Nanobody edits against an excisionase family DNA-binding protein, worked through one trial at a time

The target is an excisionase family DNA binding domain-containing protein from Bacillota, possibly a single domain of it.

Target sequence: MQSKIEMPLEHKPILTIREASFYTGISEKKLIEITNLYACPFVLWMGNRRFIKRKAFEKFIQTSEFKGGADDEQIE

Starting nanobody, the first reference: QVQLQESGGGLVQAGGSLRLSCAVSGILVSRYFNYWYRQAPGKQRELVAIIVSEEGTAYADSAKGRFTISRDNTKNTVYLQMDNLKPEDTAVYYCNAYSRRGDYWGQGTQVTVSS

Folding the sequences together gives this model.
């Protein structure tokens, strides 16, 4: 067996900050700031380590205006 | 050109209220995560509130129950209602619009809460 375990991010129930940043394009700095907020719905604390509950995170950022690979132009 | 312009700051007595506004041009606020940050003298800038939709809001512990972030997409404006203000709320408050398309900041508005 190779030395790594492969699981696509869209199937992982729990993400690190780095994984969540890669998955969505949200900067690590922004994710750290948001996860420090009161009752953040998608952070999971394991001691002083923070992780992202993927499904809860997807629900939080699923505003159609933010999410999407093709950024829309402003039509005036 | 993208512009974010904060207003509504000023001097207020402890226990009072202020409503900050962030008027935005050049982008649609509805397509961005909208943030309020603050920075007190000698401290790091801290996130106070985020809004991603009318139901998608979150607050710092220090603001919970006292501050309310909102936005009016027809006026392209983000608000921060601040109630029961305390001297420790004294800071420059910044609005920020963030997405994969850009990370835009206002110049800040001073809030001073006297005892």
């Amino acid at each position: 067996m190779q030395s790594k375990i492969e699981m696509p991010l869209e199937h992982k129930p729990i993400l690190t900050i780095r994984e969540a940043s890669f998955y969505t394009g949200i900067s690590e700095k922004k994710l750290i700031e948001i996860t420090n907020l009161y009752a953040c719905p998608f952070v999971l604390w394991m001691g002083n380590r923070r992780f992202i509950k993927r499904k809860a995170f997807e629900k939080f950022i699923q505003t159609s205006e933010f999410k999407g690979g093709a950024d829309d132009e402003q039509i005036e | 050109q993208v512009q974010l312009q904060e207003s509504g700051g000023g001097l207020v007595q402890a226990g009072g209220s202020l409503r900050l506004s962030c008027a935005v041009s050049g982008i649609l606020v509805s397509r961005y995560f909208n943030y309020w940050y603050r920075q007190a003298p000698g401290k790091q800038r801290e996130l106070v509130a985020i809004i991603v939709s009318e139901e998608g809001t979150a607050y710092a512990d220090s603001a919970k129950g006292r501050f309310t972030i909102s936005r009016d997409n027809t006026k392209n404006t983000v608000y921060l209602q601040m109630d029961n203000l305390k001297p420790e709320d004294t800071a420059v408050y910044y609005c920020n619009a963030y997405s994969r398309r850009g990370d835009y900041w206002g110049q800040g508005t001073q809030v001073t809460v006297s005892s």

Everything below, structures and binding effects alike, is computed, and nothing has been measured in a lab.

1. The first trial makes two edits to the binder: F to T at position 33 in CDR1, and Y to F at position 59 in CDR2. In the reference, F33 rests against target I26, I61 and F66, while Y59 pairs with target Y38, backbone to backbone. The pair of edits is predicted to be harmless, with no gain, so the reference stays. T33 has no steady contact with the target, but F59 keeps the backbone pairing, which probably survives because it doesn't depend on the side chain. Why losing the F33 contacts costs so little isn't clear from the model.

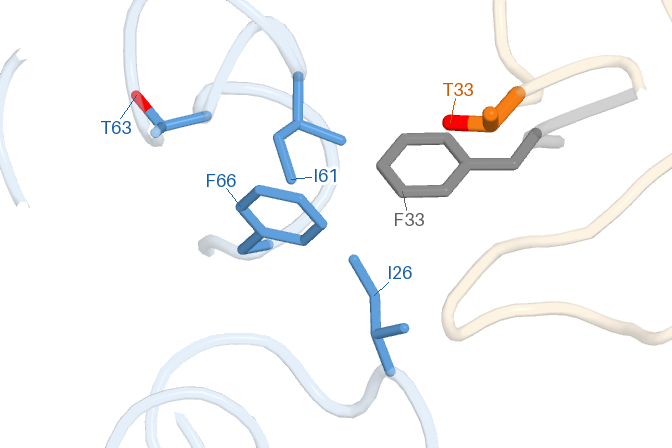
Close-up of F to T at position 33, with the old side chain in gray, the new one in orange and target residues I26, I61, T63 and F66 in blue. In every panel, a dashed line is a polar contact in that particular model; the discussion ignores those that don't recur across predictions.

2. Trial 2 goes back to the reference and combines L to Q at position 28 with F to L at position 33, both in CDR1. L28 has no steady contact with the target; F33 has the three described above. Predicted affinity is essentially unchanged, and the reference stays. Q28 still touches nothing steadily, and L33 keeps I26 and F66 but loses I61. Leucine is also greasy, which probably lets it stand in for phenylalanine here.

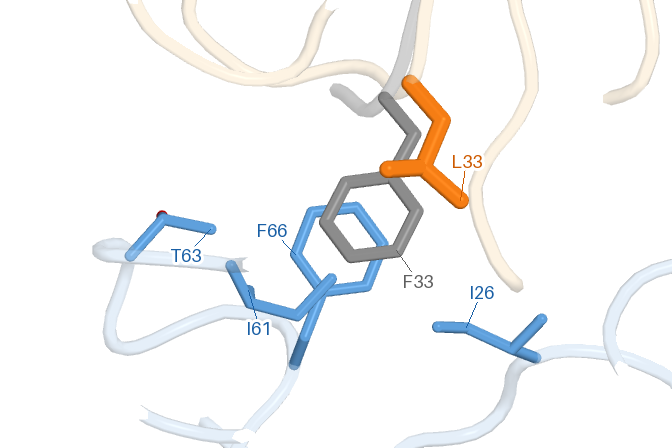
Close-up of F to L at position 33, with target residues I26, I61, T63 and F66.

3. Next come G to Q at position 26 in CDR1 and S to D at position 53 in CDR2. Both old residues sit at the edge of the interface: G26 grazes target Q74, and S53 grazes target T63. Together these edits are predicted to impair binding, so neither is kept. The model can't place the new side chains dependably, so there are no new contacts to interpret, and the two edits can't be told apart.

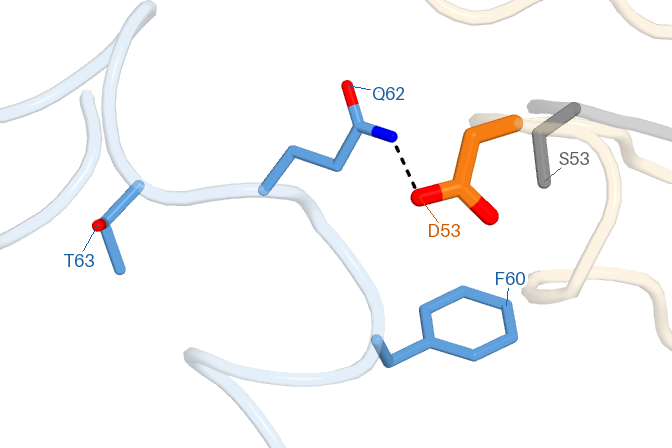
Close-up of S to D at position 53, with target residues F60, Q62 and T63.

4. Trial 4 makes four edits: R to H at position 31 and F to L at position 33 in CDR1, then S to F at position 99 and R to T at position 100 in CDR3. In the reference, R31 lies against target E65, and F33, S99 and R100 all touch target F66. Predicted affinity decreases, and the reference stands. The new pose isn't reliable enough to read contacts from. F33L was harmless alongside L28Q, so the trouble more likely lies in the other three edits or in the combination.

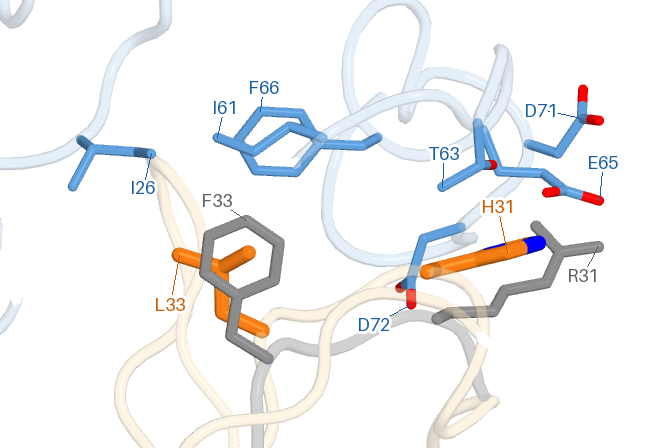
Close-up of R to H at position 31 and F to L at position 33, with target residues I26, I61, T63, E65, F66, D71 and D72.

5. This trial also has four edits: L to I at 28, F to W at 33, S to R at 53 and Y to I at 59. The old residues are familiar: L28 without steady contact, F33 on its greasy patch, S53 grazing T63, and Y59 in its backbone pairing with Y38. The set is predicted to be harmful and is dropped. Again the placement is too uncertain to show what replaced those contacts, and no single edit can be blamed.

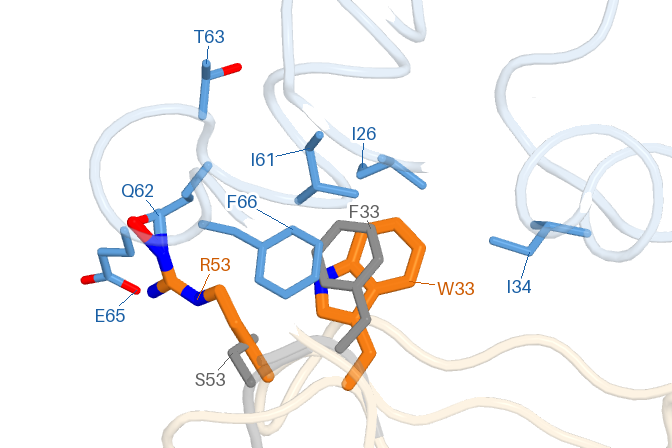
Close-up of F to W at position 33 and S to R at position 53, with target residues I26, I34, I61, Q62, T63, E65 and F66.

6. Trial 6 is a single edit, A to L at position 58 in CDR2. A58 is small and reaches only target L37. The edit is predicted to improve binding by a large margin, and the design carrying L58 becomes the new reference. L58 now touches L37, C40, P41 and F60. The likely reason is size: a larger greasy side chain covers more of a mostly greasy patch.

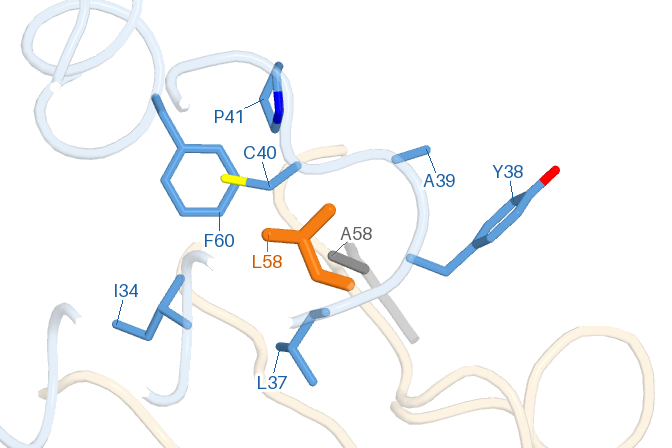
Close-up of A to L at position 58, with target residues I34, L37, Y38, A39, C40, P41 and F60.

7. On the new reference, L to T at position 28 is tried alone. L28 has no steady contact with the target. The edit is predicted to be neutral, and the reference stays as it was. T28 makes no steady contact either, which fits a position that faces away from the interface.

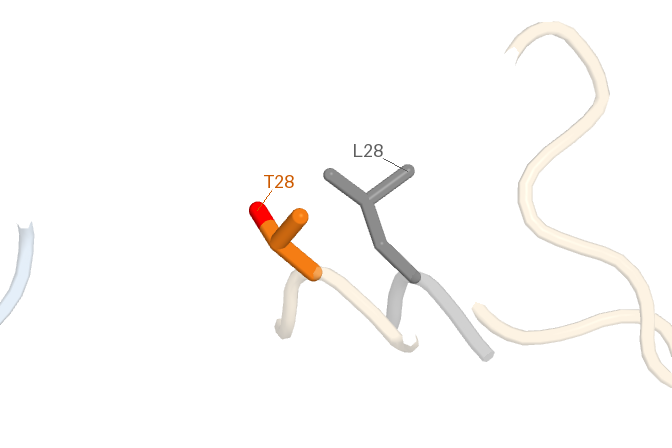
Close-up of L to T at position 28, where no target residue is close enough to be drawn.

8. Trial 8 edits two neighbours in CDR3: Y to Q at position 98 and S to N at position 99. Y98 touches target I26 and K30, and its side chain hydrogen-bonds to the backbone of S27; S99 rests on F66. Predicted affinity increases, and both edits are carried forward. Q98 still touches K30 and now hydrogen-bonds to the backbone of G25, while N99 only grazes G25 and F66. Nearby, F33 gains I34, and R100 gains a hydrogen bond to the backbone of Y23. Perhaps the smaller, polar Q98 lets its neighbours settle better, but the two edits weren't separated.

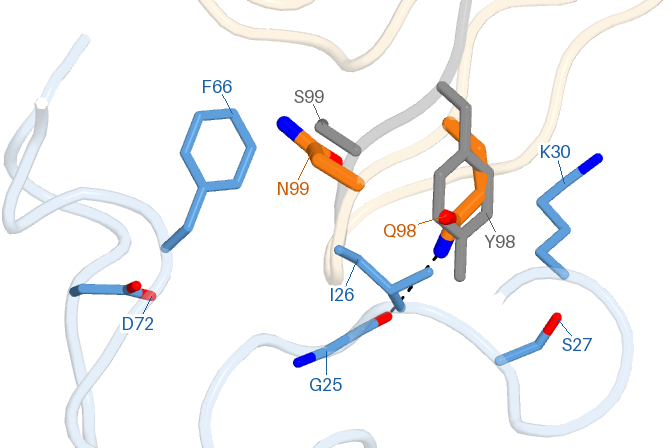
Close-up of Y to Q at position 98 and S to N at position 99, with target residues G25, I26, S27, K30, F66 and D72.

9. F to W at position 33 now gets a trial of its own. In this reference F33 touches target I26, I34, I61 and F66. The edit is predicted to make no real difference, so F33 stays. W33 keeps all four contacts and adds L31 and F57. Meanwhile binder Y37 loses its hydrogen bond to K30, though it still touches that residue, which may offset the extra greasy contact.

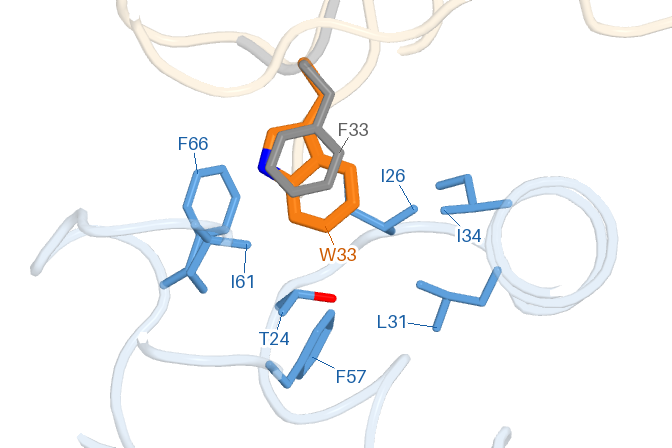
Close-up of F to W at position 33, with target residues T24, I26, L31, I34, F57, I61 and F66.

10. Trial 10 changes L to V at position 58, where L58 covers L37, C40, P41 and F60. It is predicted to be strongly harmful, and L58 stays. V58 keeps L37, P41 and F60 and picks up A39, but loses C40. Contacts elsewhere go too: F33 and Y35 both come off I34, and the Y59 backbone pairing with Y38 disappears. Valine is smaller than leucine, so it probably fills this patch less well.

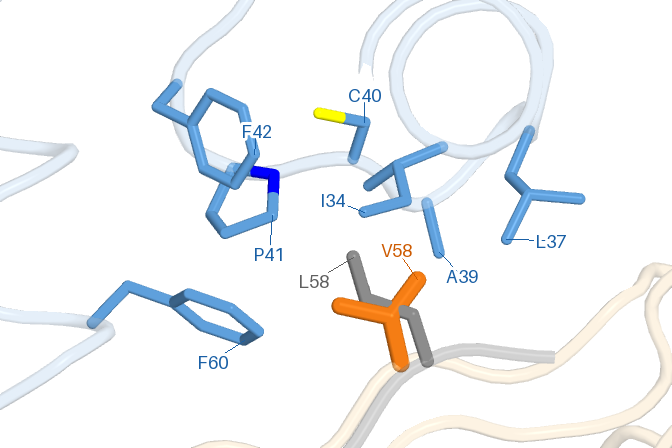
Close-up of L to V at position 58, with target residues I34, L37, A39, C40, P41, F42 and F60.

11. Position 33 is tried again, this time F to P, against the same four F33 contacts. Binding is predicted to hold steady, and the reference doesn't change. P33 keeps only I26 and F66. Binder S30 gains a hydrogen bond to E65, while R100 loses its hydrogen bond to the backbone of Y23. The new polar contacts may compensate for the lost greasy ones.

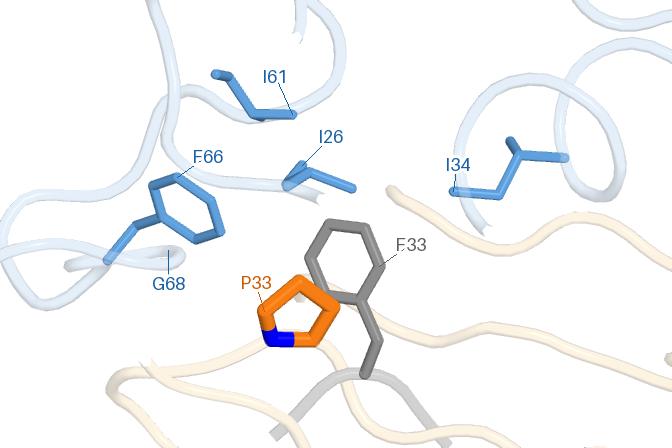
Close-up of F to P at position 33, with target residues I26, I34, I61, F66 and G68.

12. Trial 12 combines Y to P at 35 in CDR1 with I to L at 50, S to E at 53 and L to F at 58 in CDR2. Y35 touches target K30 and I34, I50 touches I34, S53 grazes F60 and Q62, and L58 holds its four-residue patch. Predicted affinity drops sharply, and all four edits are discarded. The model offers no trustworthy new placement, so the contacts can't say which edit does the damage.

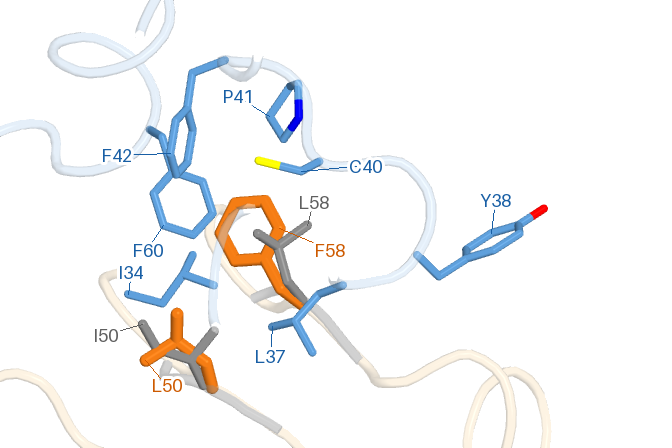
Close-up of L to F at position 58 and I to L at position 50, laid onto the earlier design's pose, with target residues I34, L37, Y38, C40, P41, F42 and F60.

13. Here L to V at position 58 returns, joined by Q to D at position 98. L58 has its usual patch; Q98 touches K30 and hydrogen-bonds to the backbone of G25. The pair is predicted to impair binding severely, and the reference stays. D98 does form a salt bridge with K30, as opposite charges can, but V58 loses both C40 and P41, and the Y59 backbone pairing is lost again. Since L58V was already very costly alone, the trial says little about D98 itself.

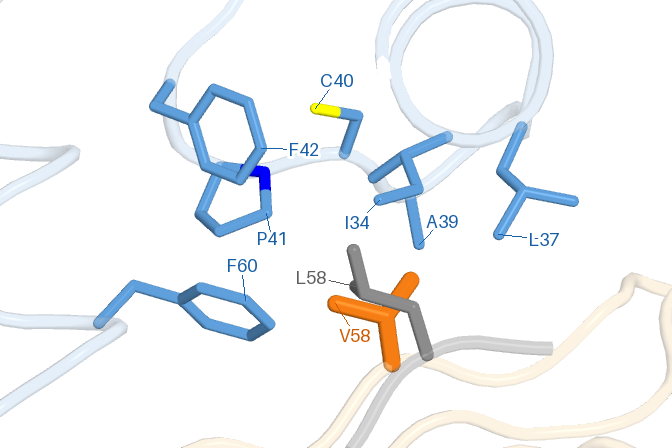
Close-up of L to V at position 58, with target residues I34, L37, A39, C40, P41, F42 and F60.

14. Trial 14 is R to N at position 101 in CDR3, where R101 merely grazes target E73. The edit is predicted to be harmless, neither better nor worse, and isn't adopted. N101 has no steady contact, while binder R31 moves onto E73. Little was held here, so little seems to be lost.

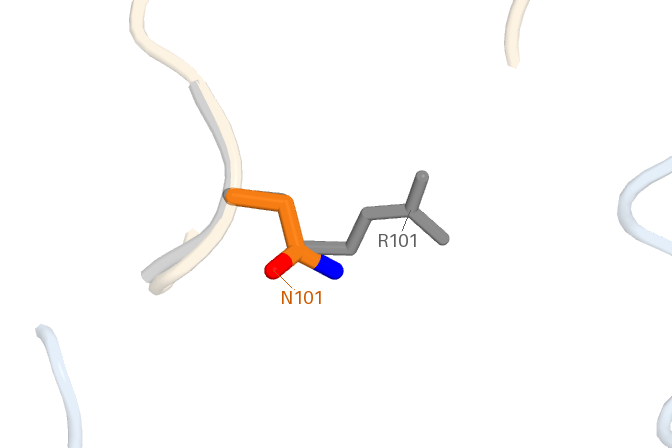
Close-up of R to N at position 101, with the old binder laid onto the new pose and no target residue close enough to be drawn.

15. F to W at position 33 is now paired with R to Q at position 101. The old contacts are those already given: F33 on I26, I34, I61 and F66, and R101 grazing E73. Predicted affinity barely moves, and the reference stands. W33 adds F57 and Q101 touches nothing steadily, while Y37 again loses its hydrogen bond to K30. That mix of gain and loss may explain the level result.

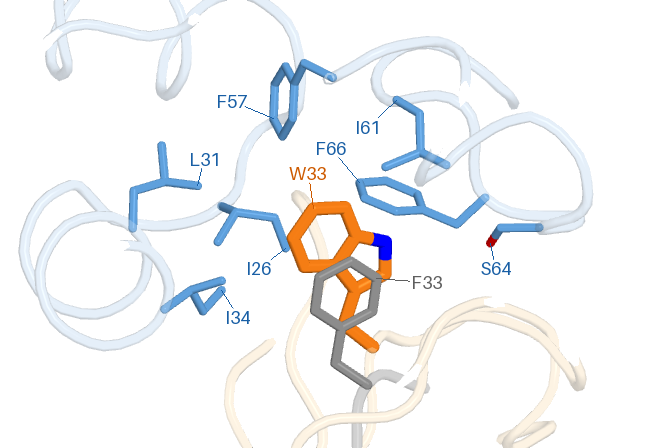
Close-up of F to W at position 33, with target residues I26, L31, I34, F57, I61, S64 and F66.

16. Trial 16 replaces two arginines: R to F at position 31 and R to I at position 100. R31 forms a salt bridge with target E65. R100 forms one with D72, hydrogen-bonds to the backbone of Y23 and F66, and touches G25. The pair is predicted to be harmful, so both arginines stay. F31 still rests on E65 and I100 on G25, but both salt bridges are gone. Uncharged side chains can't replace that pairing, which is the likely reason, though the share of each edit is unknown.

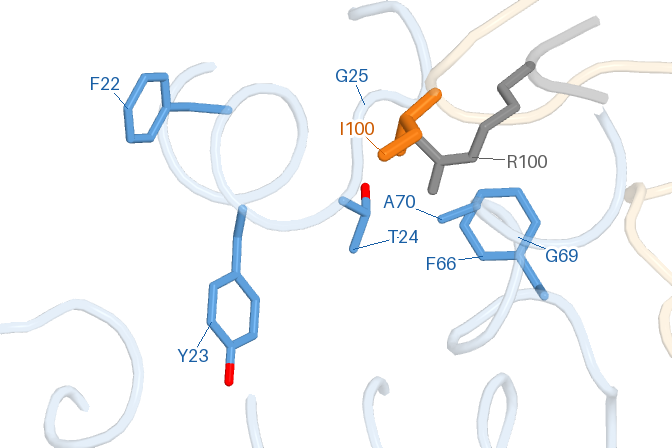
Close-up of R to I at position 100, with target residues F22, Y23, T24, G25, F66, G69 and A70.

17. The last trial makes four edits: L to T at 28, F to W at 33, N to D at 96 and R to Q at 101. L28 has no steady contact, F33 has its greasy patch, N96 hydrogen-bonds to target K30, and R101 grazes E73. Together they are predicted to improve binding, and all four are kept. D96 now forms a salt bridge with K30, and W33 adds F57 and a hydrogen bond to the backbone of F66. L28T alone, F33W alone, and F33W with R101Q were all neutral, so N96D is the likeliest contributor, its negative charge suiting a lysine. It was never tried alone, so that remains an inference.

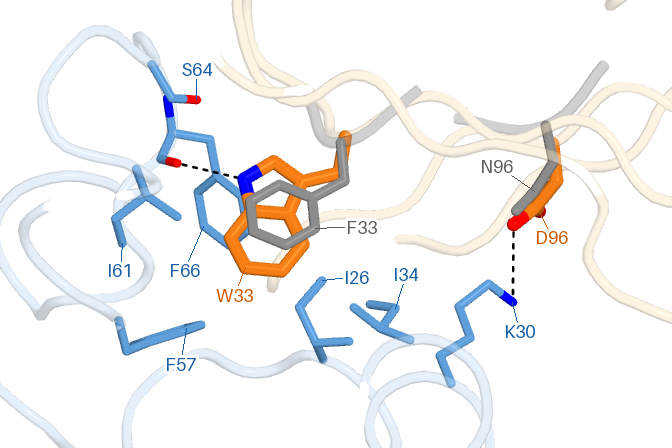
Close-up of F to W at position 33 and N to D at position 96, with target residues I26, K30, I34, F57, I61, S64 and F66.

The design from trial 17 is the overall best, predicted to bind far better than the starting nanobody. It carries L28T, F33W, A58L, N96D, Y98Q, S99N and R101Q.

Final nanobody: QVQLQESGGGLVQAGGSLRLSCAVSGITVSRYWNYWYRQAPGKQRELVAIIVSEEGTLYADSAKGRFTISRDNTKNTVYLQMDNLKPEDTAVYYCDAQNRQGDYWGQGTQVTVSS

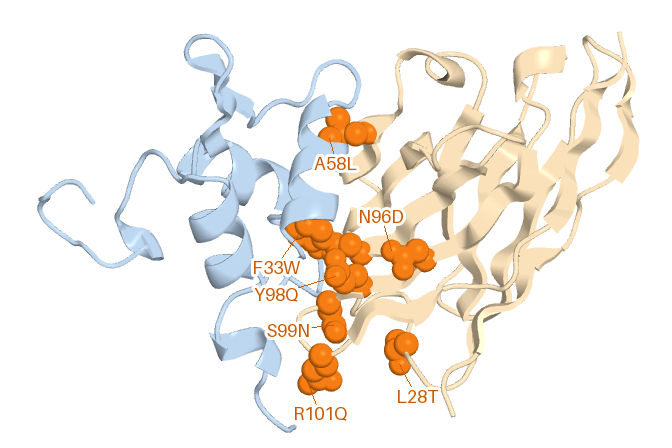
The whole final complex, with the target in pale blue, the binder in pale orange and the side chains that differ from the start as orange spheres.

What does this target want from a binder? The clearest answer is at position 58, where the predictions favor leucine against the patch formed by target L37, C40, P41 and F60. Alanine is too small, valine is much worse, and phenylalanine appeared only in a group that failed. Position 33 sits on a greasy patch around I26 and F66 but is forgiving: tryptophan and proline alone are neutral, as are threonine and leucine, each with one other edit. Tryptophan is a reasonable choice there, not a proven gain.

Around target K30, the predictions favor a negative side chain at position 96, with the caution that D96 arrived in company. Q98 and N99 are favored as a pair. Near the acidic residues E65, D72 and E73, it looks wise to keep arginine at 31 and 100, since replacing both together was harmful. Positions 28 and 101 matter little and can be chosen for other reasons. Changes at 53 appeared only in groups that did worse, so serine is the cautious choice, though no edit there was isolated. Above all, avoid shrinking the side chain at 58, and avoid trading away the arginine charges at 31 and 100 together.